# Designing a minibinder for subunit F of Na(+)-translocating NADH-quinone reductase

Let's begin with a single leucine. It sits on a helix of our target, subunit F of the Na(+)-translocating NADH-quinone reductase from Flavobacteriales, and side chains from two helices of a 90-residue minibinder gather around it.

Here is the target, possibly one domain of the protein: MEPLSQQDLHHLAMNHVGKELEKQGFEFIAINSQLKKHPQFVCVDKPTNTLHFVMVQAVTYPDNPADYDVLFMETFINHAKGKKAKVLFAGVGFANAEDFEKPILKNQDYILHYEGIKEIL

And here is the starting binder: QLPLLDLPYEEIGKRFREASAAGGEAALEFILELLAAFFEYRRRKRQSGGGEEEEEFFEEEEEDFFDDDEEDELMLEFILNLLRVFLRRQ

Predicted starting complex, target first:
Amino acid sequence: MEPLSQQDLHHLAMNHVGKELEKQGFEFIAINSQLKKHPQFVCVDKPTNTLHFVMVQAVTYPDNPADYDVLFMETFINHAKGKKAKVLFAGVGFANAEDFEKPILKNQDYILHYEGIKEIL
Amino acid sequence: QLPLLDLPYEEIGKRFREASAAGGEAALEFILELLAAFFEYRRRKRQSGGGEEEEEFFEEEEEDFFDDDEEDELMLEFILNLLRVFLRRQ
């Protein structure tokens, strides 16, 4: 039994956030699931035609999914302003469903904690 | 290969905070290592682009909104922001 890799957790987080973005009516322009690439989604709010860059973070217990790197986020927001894009952040937390102190294993249940998408100003 | 640049931005930020907690010299050394790695990466990229003809059969990206130069600019902007924060604390 192998633990989920960080790339696996990233994909799971992106799937969760992507479904929420779709439900909110965003139209996807680009999707990039590679760990080192940002943003994870480029999408457009149909009513306003406003470009949105969506940053997705996947962490495991005890890390807080809402805690992003402030200096990178500041850098990214300044870059996004040059493209007239809004920045959204979605943090997703994962935990082993049977024991929070153990790694999350492939093909096993896990707990997902998610507090939604936040606009970062 | 330049391992520091292969790290996620979040990990680079974490290492900067750890170095800053260890002292100003550690933080500056880390920033200088990042800058050196970045400019060595750019040097190799210019030589490869000028010498060229290397074909790669595998593409690993799903969809790219940012081109290579823009991604490099973002990395440099991040490193410079770390330096700006370091200098402000001095």
């Amino acid at each position: 039994m192998e633990p989920l890799s960080q790339q696996d957790l990233h994909h799971l987080a992106m799937n969760h956030v992507g479904k929420e973005l779709e439900k909110q009516g965003f139209e996807f322009i680009a999707i990039n699931s590679q760990l080192k690439k940002h943003p994870q989604f480029v999408c457009v709010d149909k009513p306003t035609n406003t470009l949105h860059f969506v940053m997705v973070q996947a962490v495991t217990y005890p890390d807080n999914p809402a805690d992003y790197d402030v200096l990178f986020m500041e850098t990214f927001i300044n870059h996004a302003k040059g493209k007239k894009a809004k920045v959204l952040f979605a943090g997703v937390g994962f935990a082993n469903a049977e024991d929070f102190e153990k790694p999350i294993l492939k093909n096993q249940d896990y707990i997902l904690h998610y507090e939604g998408i936040k606009e970062i100003l | 290969q330049l391992p520091l640049l292969d790290l996620p931005y979040e990990e680079i930020g974490k290492r900067f905070r750890e170095a800053s907690a260890a002292g100003g010299e550690a933080a500056l050394e880390f920033i200088l290592e990042l800058l050196a790695a970045f400019f060595e990466y750019r040097r190799r990229k210019r030589q490869s682009g000028g010498g060229e003809e290397e074909e790669e059969f595998f593409e690993e990206e799903e969809e790219d909104f940012f081109d290579d130069d823009e991604e490099d600019e973002l990395m440099l902007e991040f490193i410079l922001n770390l330096l700006r924060v370091f200098l402000r604390r001095q």

That leucine is the target's L71. With F72, T75, F76 and H79, it forms a helical face that meets the binder's fourth helix, while the second helix closes in alongside. Nearby, a binder loop lies against the target's strands, around V42 and F53.

Every structure and outcome we will see comes from computer prediction, and none from experiment. Each trial makes substitutions in the binder and is compared with the best design so far, which we call the reference.

## Trial 1: F58Y

F58Y leaves predicted binding essentially unchanged. Neither ring makes lasting contact with the target from this loop position, so the added hydroxyl has no evident partner. We keep the starting design.

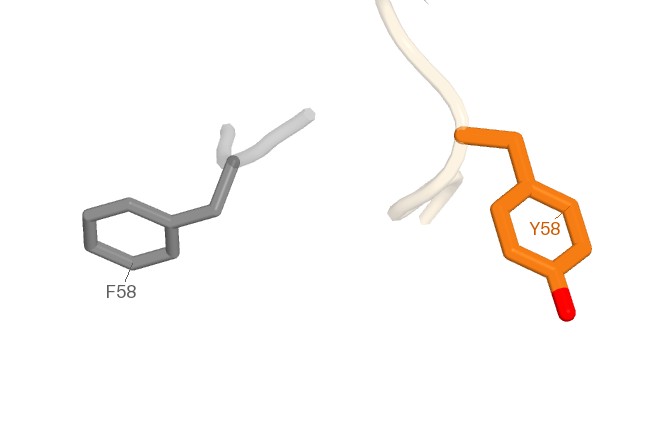
F58Y, with the old binder overlaid on the new pose and no target residue near enough to draw; close-ups show old side chains gray, new ones orange and target residues blue. Here and below, any dashes link polar atoms that lie close in one sampled model; only those that persist from model to model count as bonds in the text.

## Trial 2: G13T+F65Y+N81T

G13T+F65Y+N81T ranks about level with the reference, which stays. On the second helix, the new threonine hydrogen-bonds to target D69, but binder R17 loses its salt bridge there. Binder Y65 trades target I29 and F53 for L51, and T81 keeps only the hydrogen bond to target T75. Gains and losses may cancel.

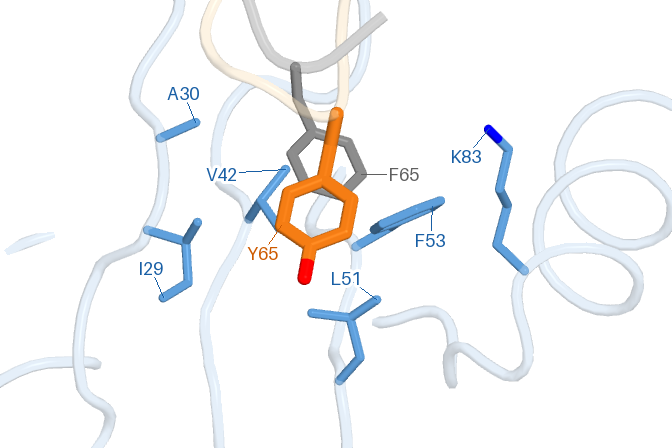
F65Y among target I29, V42, L51 and F53.

## Trial 3: E63Q

With E63Q, predicted stability hardly moves, and the reference stands. This loop residue exchanges packing against target A30 for a backbone-to-backbone hydrogen bond with I31, a bond that needs no particular side chain.

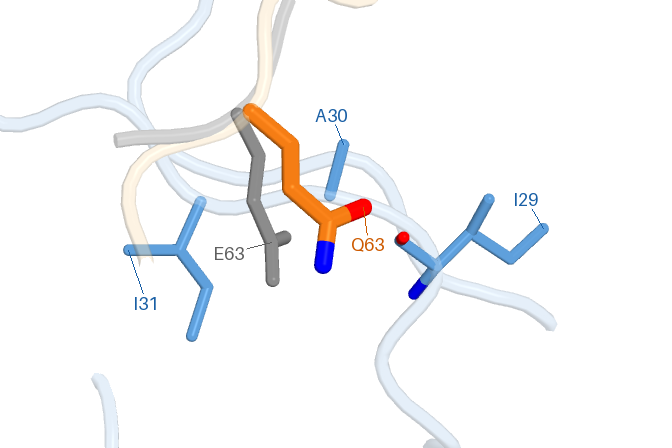
E63Q beside target I29, A30 and I31.

## Trial 4: F58Y+F65Y+E73Q

F58Y+F65Y+E73Q is predicted to stabilize the complex and becomes the reference. Binder Y65 keeps the phenylalanine's contacts with target I29, V42 and F53 and adds A30, while positions 58 and 73 stay clear of the target. Fuller coverage of the strands may help, but we cannot assign the credit to one substitution.

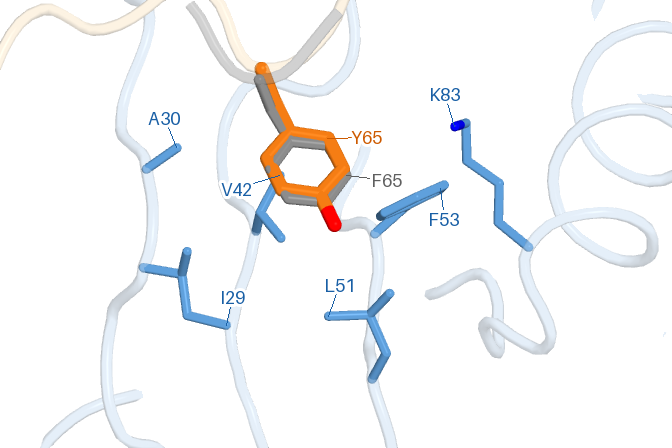
F65Y against target I29, A30, V42 and F53.

## Trial 5: Y9H+E77M+F78E

Y9H+E77M+F78E is predicted to impair binding severely, so we set it aside. Look at position 78, on the fourth helix. A ring that covered target L71, F72 and T75 becomes a carboxylate near the negative D69, a likely source of repulsion. Binder M77 also gives up the hydrogen bond to target H79, although H9 gains one to target H38.

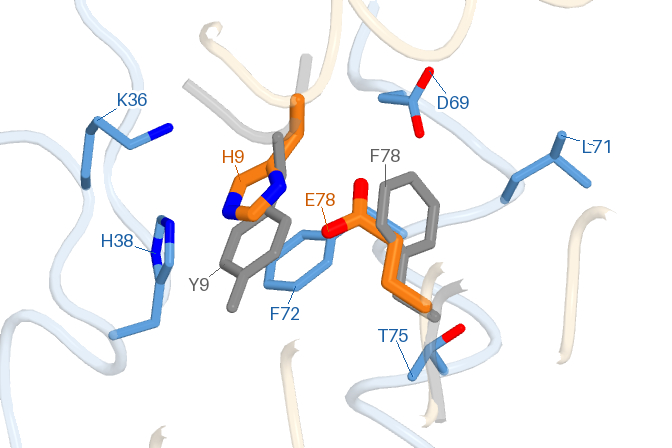
Y9H and F78E near target H38, D69, L71 and F72.

## Trial 6: L5R+F66Y+L74Q

L5R+F66Y+L74Q ranks far lower and is dropped. The model cannot place this binder reliably, so we have only the old contacts. Binder L5 had no lasting ones, F66 nestled among target P39, F53, F76, H79 and K83, and L74 lay against F72, F76 and H79. Adding polar groups to those largely hydrophobic sites may be costly.

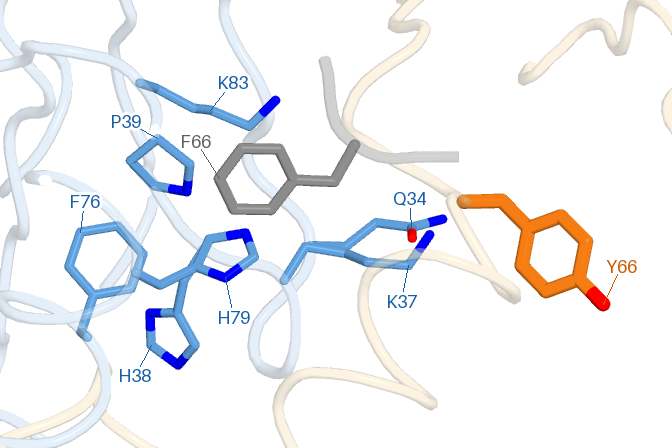
F66Y overlaid on the earlier design's pose, near target P39, F76, H79 and K83.

## Trial 7: Y9F+F66W+N81H

Y9F+F66W+N81H makes little difference to predicted binding, and we keep the reference. Binder F9 still rests on target H38 and F72, suggesting that the hydroxyl is dispensable. The bulkier W66 shifts toward target A30, N32 and V42, while H81 retains a hydrogen bond to target E74.

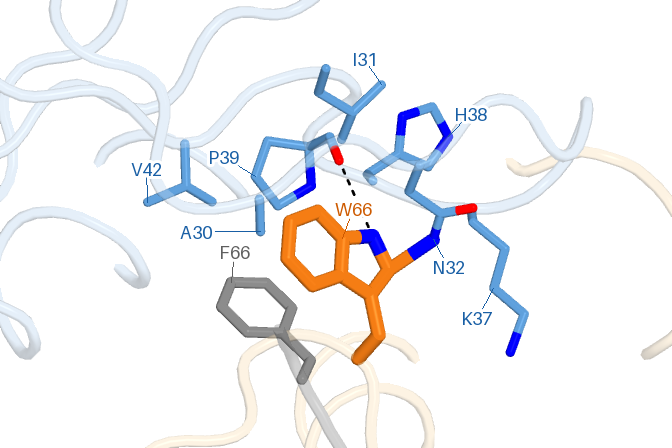
F66W beside target A30, N32, P39 and V42.

## Trial 8: D6Q

D6Q ranks much the same as the reference and is not kept. A salt bridge from the first helix to target K36 dwindles to a glancing contact. That ion pair apparently contributes little, as is common where water competes for the charges.

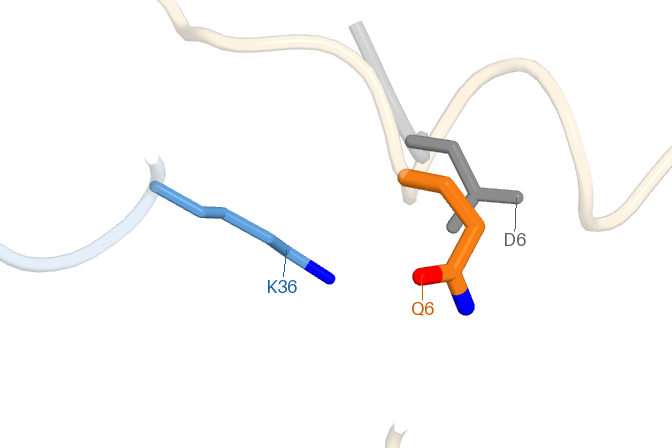
D6Q next to target K36.

## Trial 9: D64S

D64S is predicted to boost binding, giving us a new reference. Yet this loop residue loses a salt bridge to target K37, and its hydrogen bond to N32 fades. Binder F66 does gain contact with target H38, so perhaps serine lets the loop settle differently, but the contacts do not fully explain the gain.

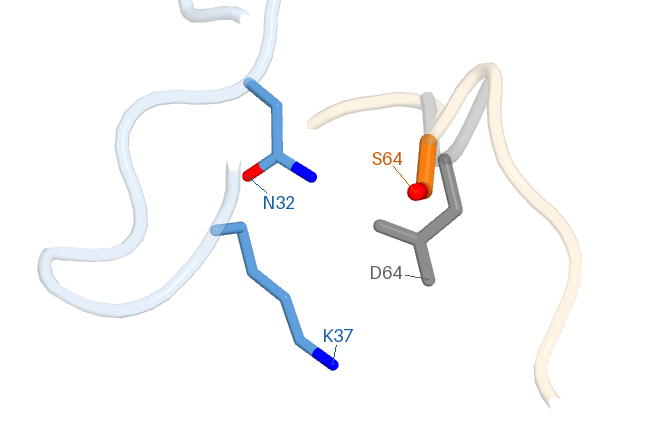
D64S near target N32 and K37.

## Trial 10: F78Y

F78Y is predicted to destabilize the complex, so phenylalanine stays. The tyrosine still lies against target L71 and F72, and even adds T75. Those contacts offer no clear reason for the decline.

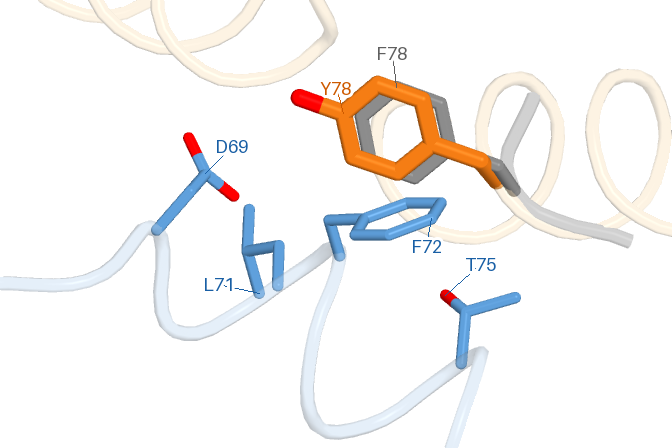
F78Y among target D69, L71, F72 and T75.

## Trial 11: E10N+G13T+M75H

For E10N+G13T+M75H, the prediction is sharply diminished binding, and the reference holds. Binder N10 only brushes target D69, and H75 newly reaches target K36. Binder T13 again bonds to target D69 while R17 loses its salt bridge, and now F16 also leaves target L71. The second helix may be displaced, though G13T was tolerated in an earlier combination.

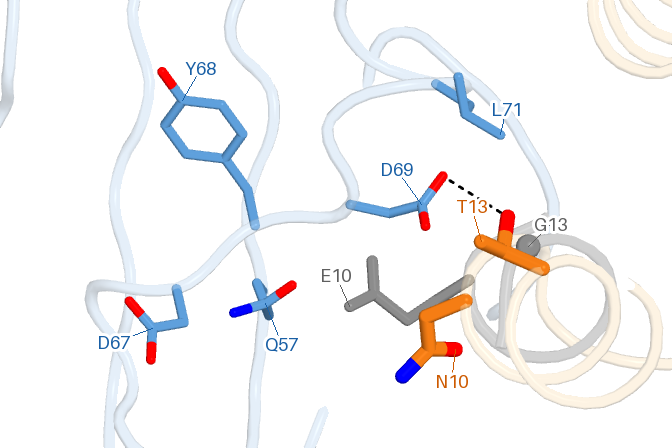
E10N and G13T near target Q57, D69 and L71.

## Trial 12: L76Y+E77D+N81T

L76Y+E77D+N81T is predicted to leave stability about where it was, and is not adopted. Binder position 76 stays off the target. The shorter D77 still hydrogen-bonds to target H79, so either acid seems to serve. Binder T81 keeps the bond to target T75 but loses those to E74 and the L71 backbone.

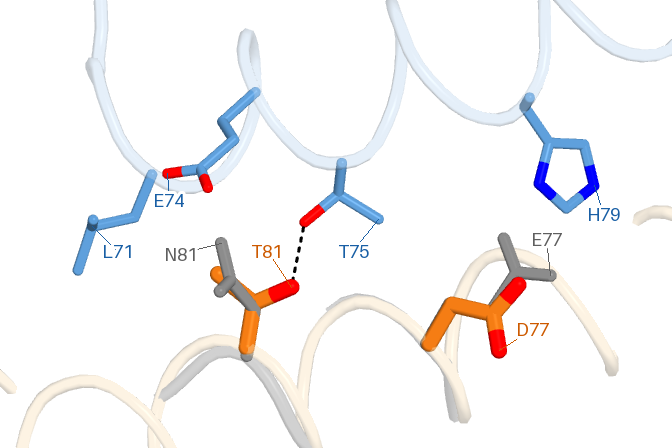
N81T and E77D along target L71, E74, T75 and H79.

## Trial 13: E62M+E71P+E77Q

E62M+E71P+E77Q ranks far below the reference and goes no further. In the loop, methionine forfeits the glutamate's hydrogen bonds to target S33, and binder Q77 no longer bonds to target H79. Proline, which lacks a backbone amide hydrogen, may also distort the fourth helix. Any of these could contribute.

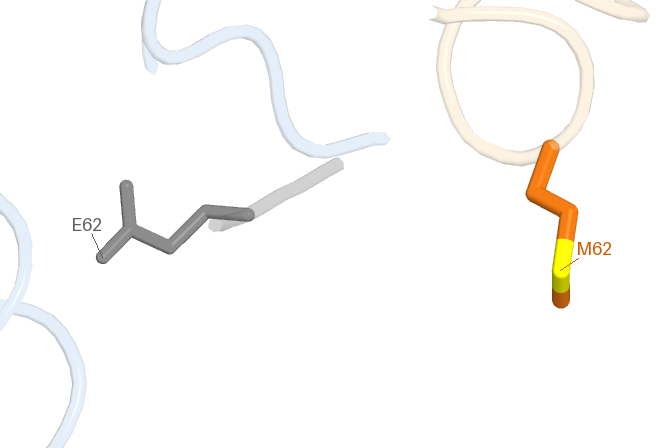
E62M, with the old binder overlaid on the new pose and no target residue within drawing range.

## Trial 14: D6A+E10N+E77D

D6A+E10N+E77D is predicted to improve binding, and we carry all three forward. Binder N10 now hydrogen-bonds to target Q57, and removing its charge may ease the approach to D69. Binder D77 holds target H79. The backbone bond from position 6 to target K36 gives way to bonds from binder L5 and L7. Notice that E10N also appeared in a much poorer variant, so context matters.

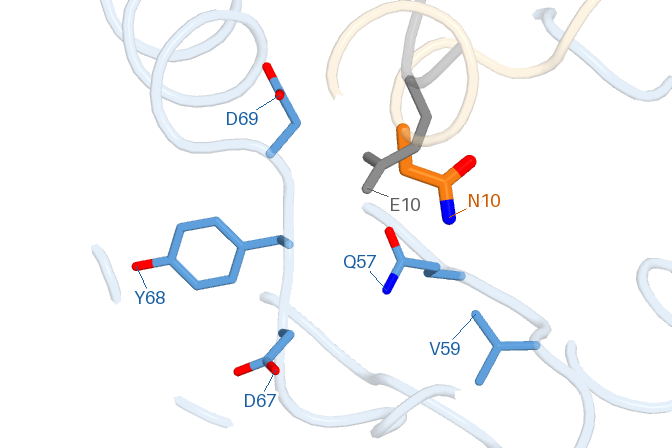
E10N near target Q57, V59 and D69.

## Trial 15: Y65F+D68M+F78L

Y65F+D68M+F78L is predicted to destabilize the complex greatly, and we discard it. No trustworthy arrangement emerges. In the reference, binder D68 pairs with target K37, which methionine cannot do, and F78 covers target L71 and F72, which leucine may do less fully. Binder Y65 also loses its hydroxyl, and we cannot separate the effects.

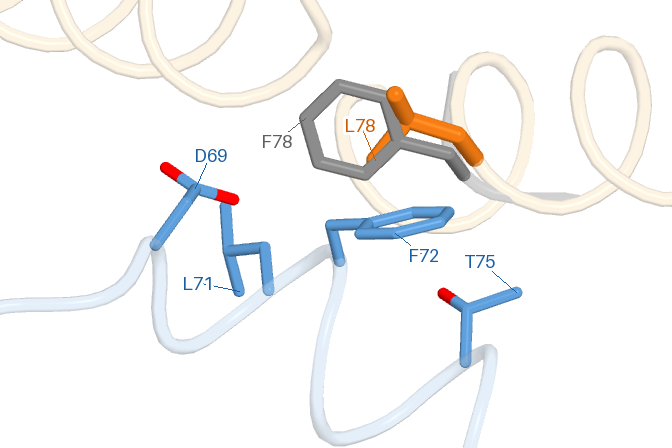
F78L near target D69, L71, F72 and T75.

## Trial 16: F16L+S64L+L74Q

F16L+S64L+L74Q ranks much lower, leaving the reference in place. Again the binder's placement is uncertain. Previously, binder F16 touched target L71, S64 bonded to target N32, and L74 sat among target H38, F72, T75 and H79. Both variants containing L74Q fare this way, hinting that the position needs a hydrophobic side chain, though neither isolates it.

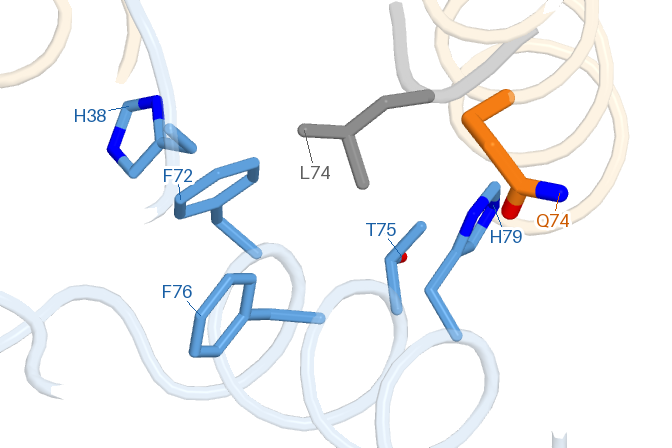
L74Q overlaid on the earlier design's pose, among target H38, F72, T75 and H79.

## Trial 17: Y65F+D77E+N81E

Y65F+D77E+N81E is predicted to diminish binding greatly and is rejected. Binder F65 and E77 restore starting residues, and still reach target F53 and H79 respectively. The likelier problem is binder E81, which puts a negative charge beside target E74, while binder R84 loses its salt bridge to that same glutamate.

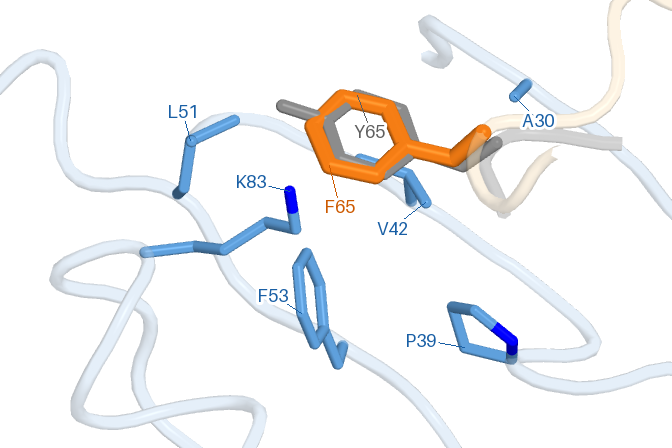
Y65F near target A30, V42, F53 and K83.

## Trial 18: L7I+F78Y+N81L

L7I+F78Y+N81L comes out roughly even in the ranking, so the reference remains. Binder I7 preserves the backbone bond to target K36, and L81 replaces hydrogen bonds with packing against target L71 and E74. This time binder Y78 hydrogen-bonds to target D69, which may explain why it is tolerated here.

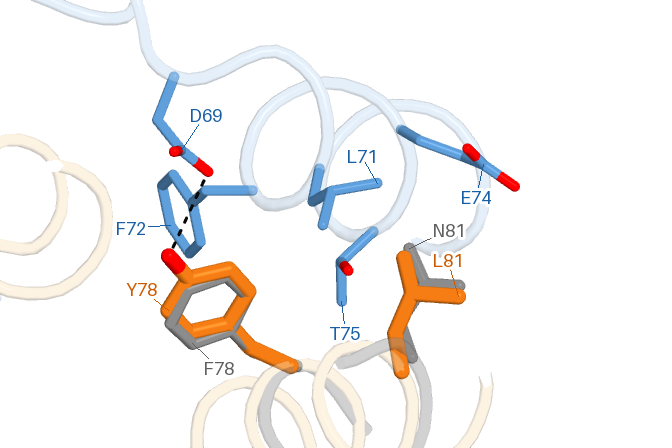
F78Y and N81L near target D69, L71, F72 and E74.

## Trial 19: Y9W+E70T+M75A

Y9W+E70T+M75A is predicted to impair binding, and we retain the reference. Binder W9 loses contact with target H38, and A75 no longer grazes target K36. On the fourth helix, T70 gives up both a hydrogen bond to target H79 and a salt bridge to K83, plausibly part of the cost.

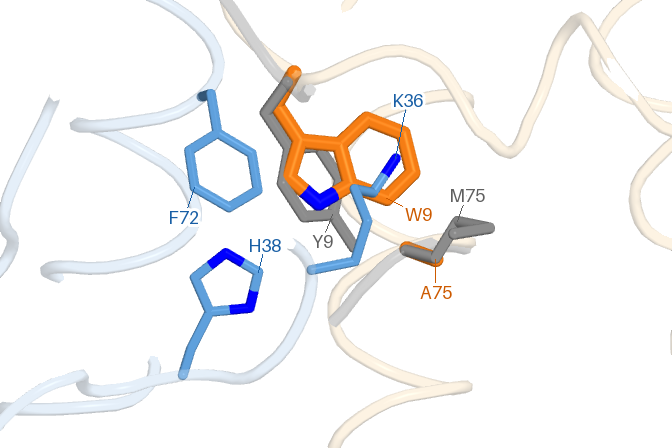
Y9W and M75A near target K36, H38 and F72.

## The resulting design

The best design comes from trial 14 and carries D6A+E10N+F58Y+D64S+F65Y+E73Q+E77D. It ranks far higher than the start, and its interface is predicted with confidence.

Its sequence is: QLPLLALPYNEIGKRFREASAAGGEAALEFILELLAAFFEYRRRKRQSGGGEEEEEFYEEEEESYFDDDEEDQLMLDFILNLLRVFLRRQ

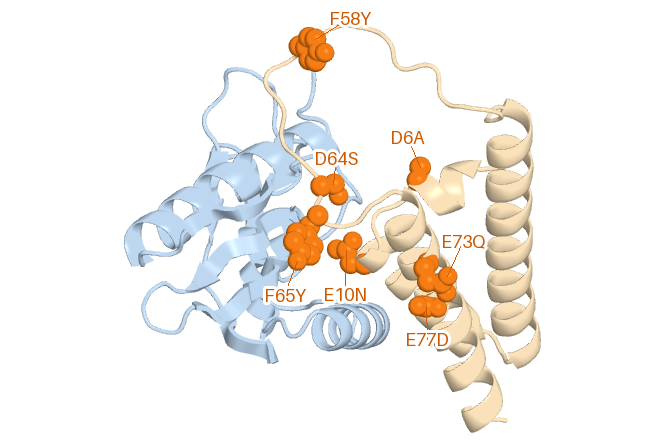
The final complex, with the target pale blue, the binder pale orange and side chains that differ from the start as orange spheres.

## What this target wants

The predictions favor hydrophobic cover for the target's helix. Binder F16, F78, L82 and V85 surround target L71, while binder L74 and an aromatic ring at position 9 meet target H38 and F72. Against the strands, they favor aromatic residues at binder positions 65 and 66, with a small serine at 64.

Around that core, the favored design supplies polar partners. Binder E70 and D77 engage target H79, E62 bonds to target S33, and N10 to target Q57. Binder R17, D68 and R84 complement target D69, K37 and E74, respectively. Binder position 81 appears to accept several uncharged side chains.

The predictions argue against acids at binder positions 78 and 81, where they face the target's own acids, and against tyrosine alone at 78. They also caution against glutamine at 74, proline at 71 and losing the acid at 70 or 77, although those warnings all come from combined substitutions.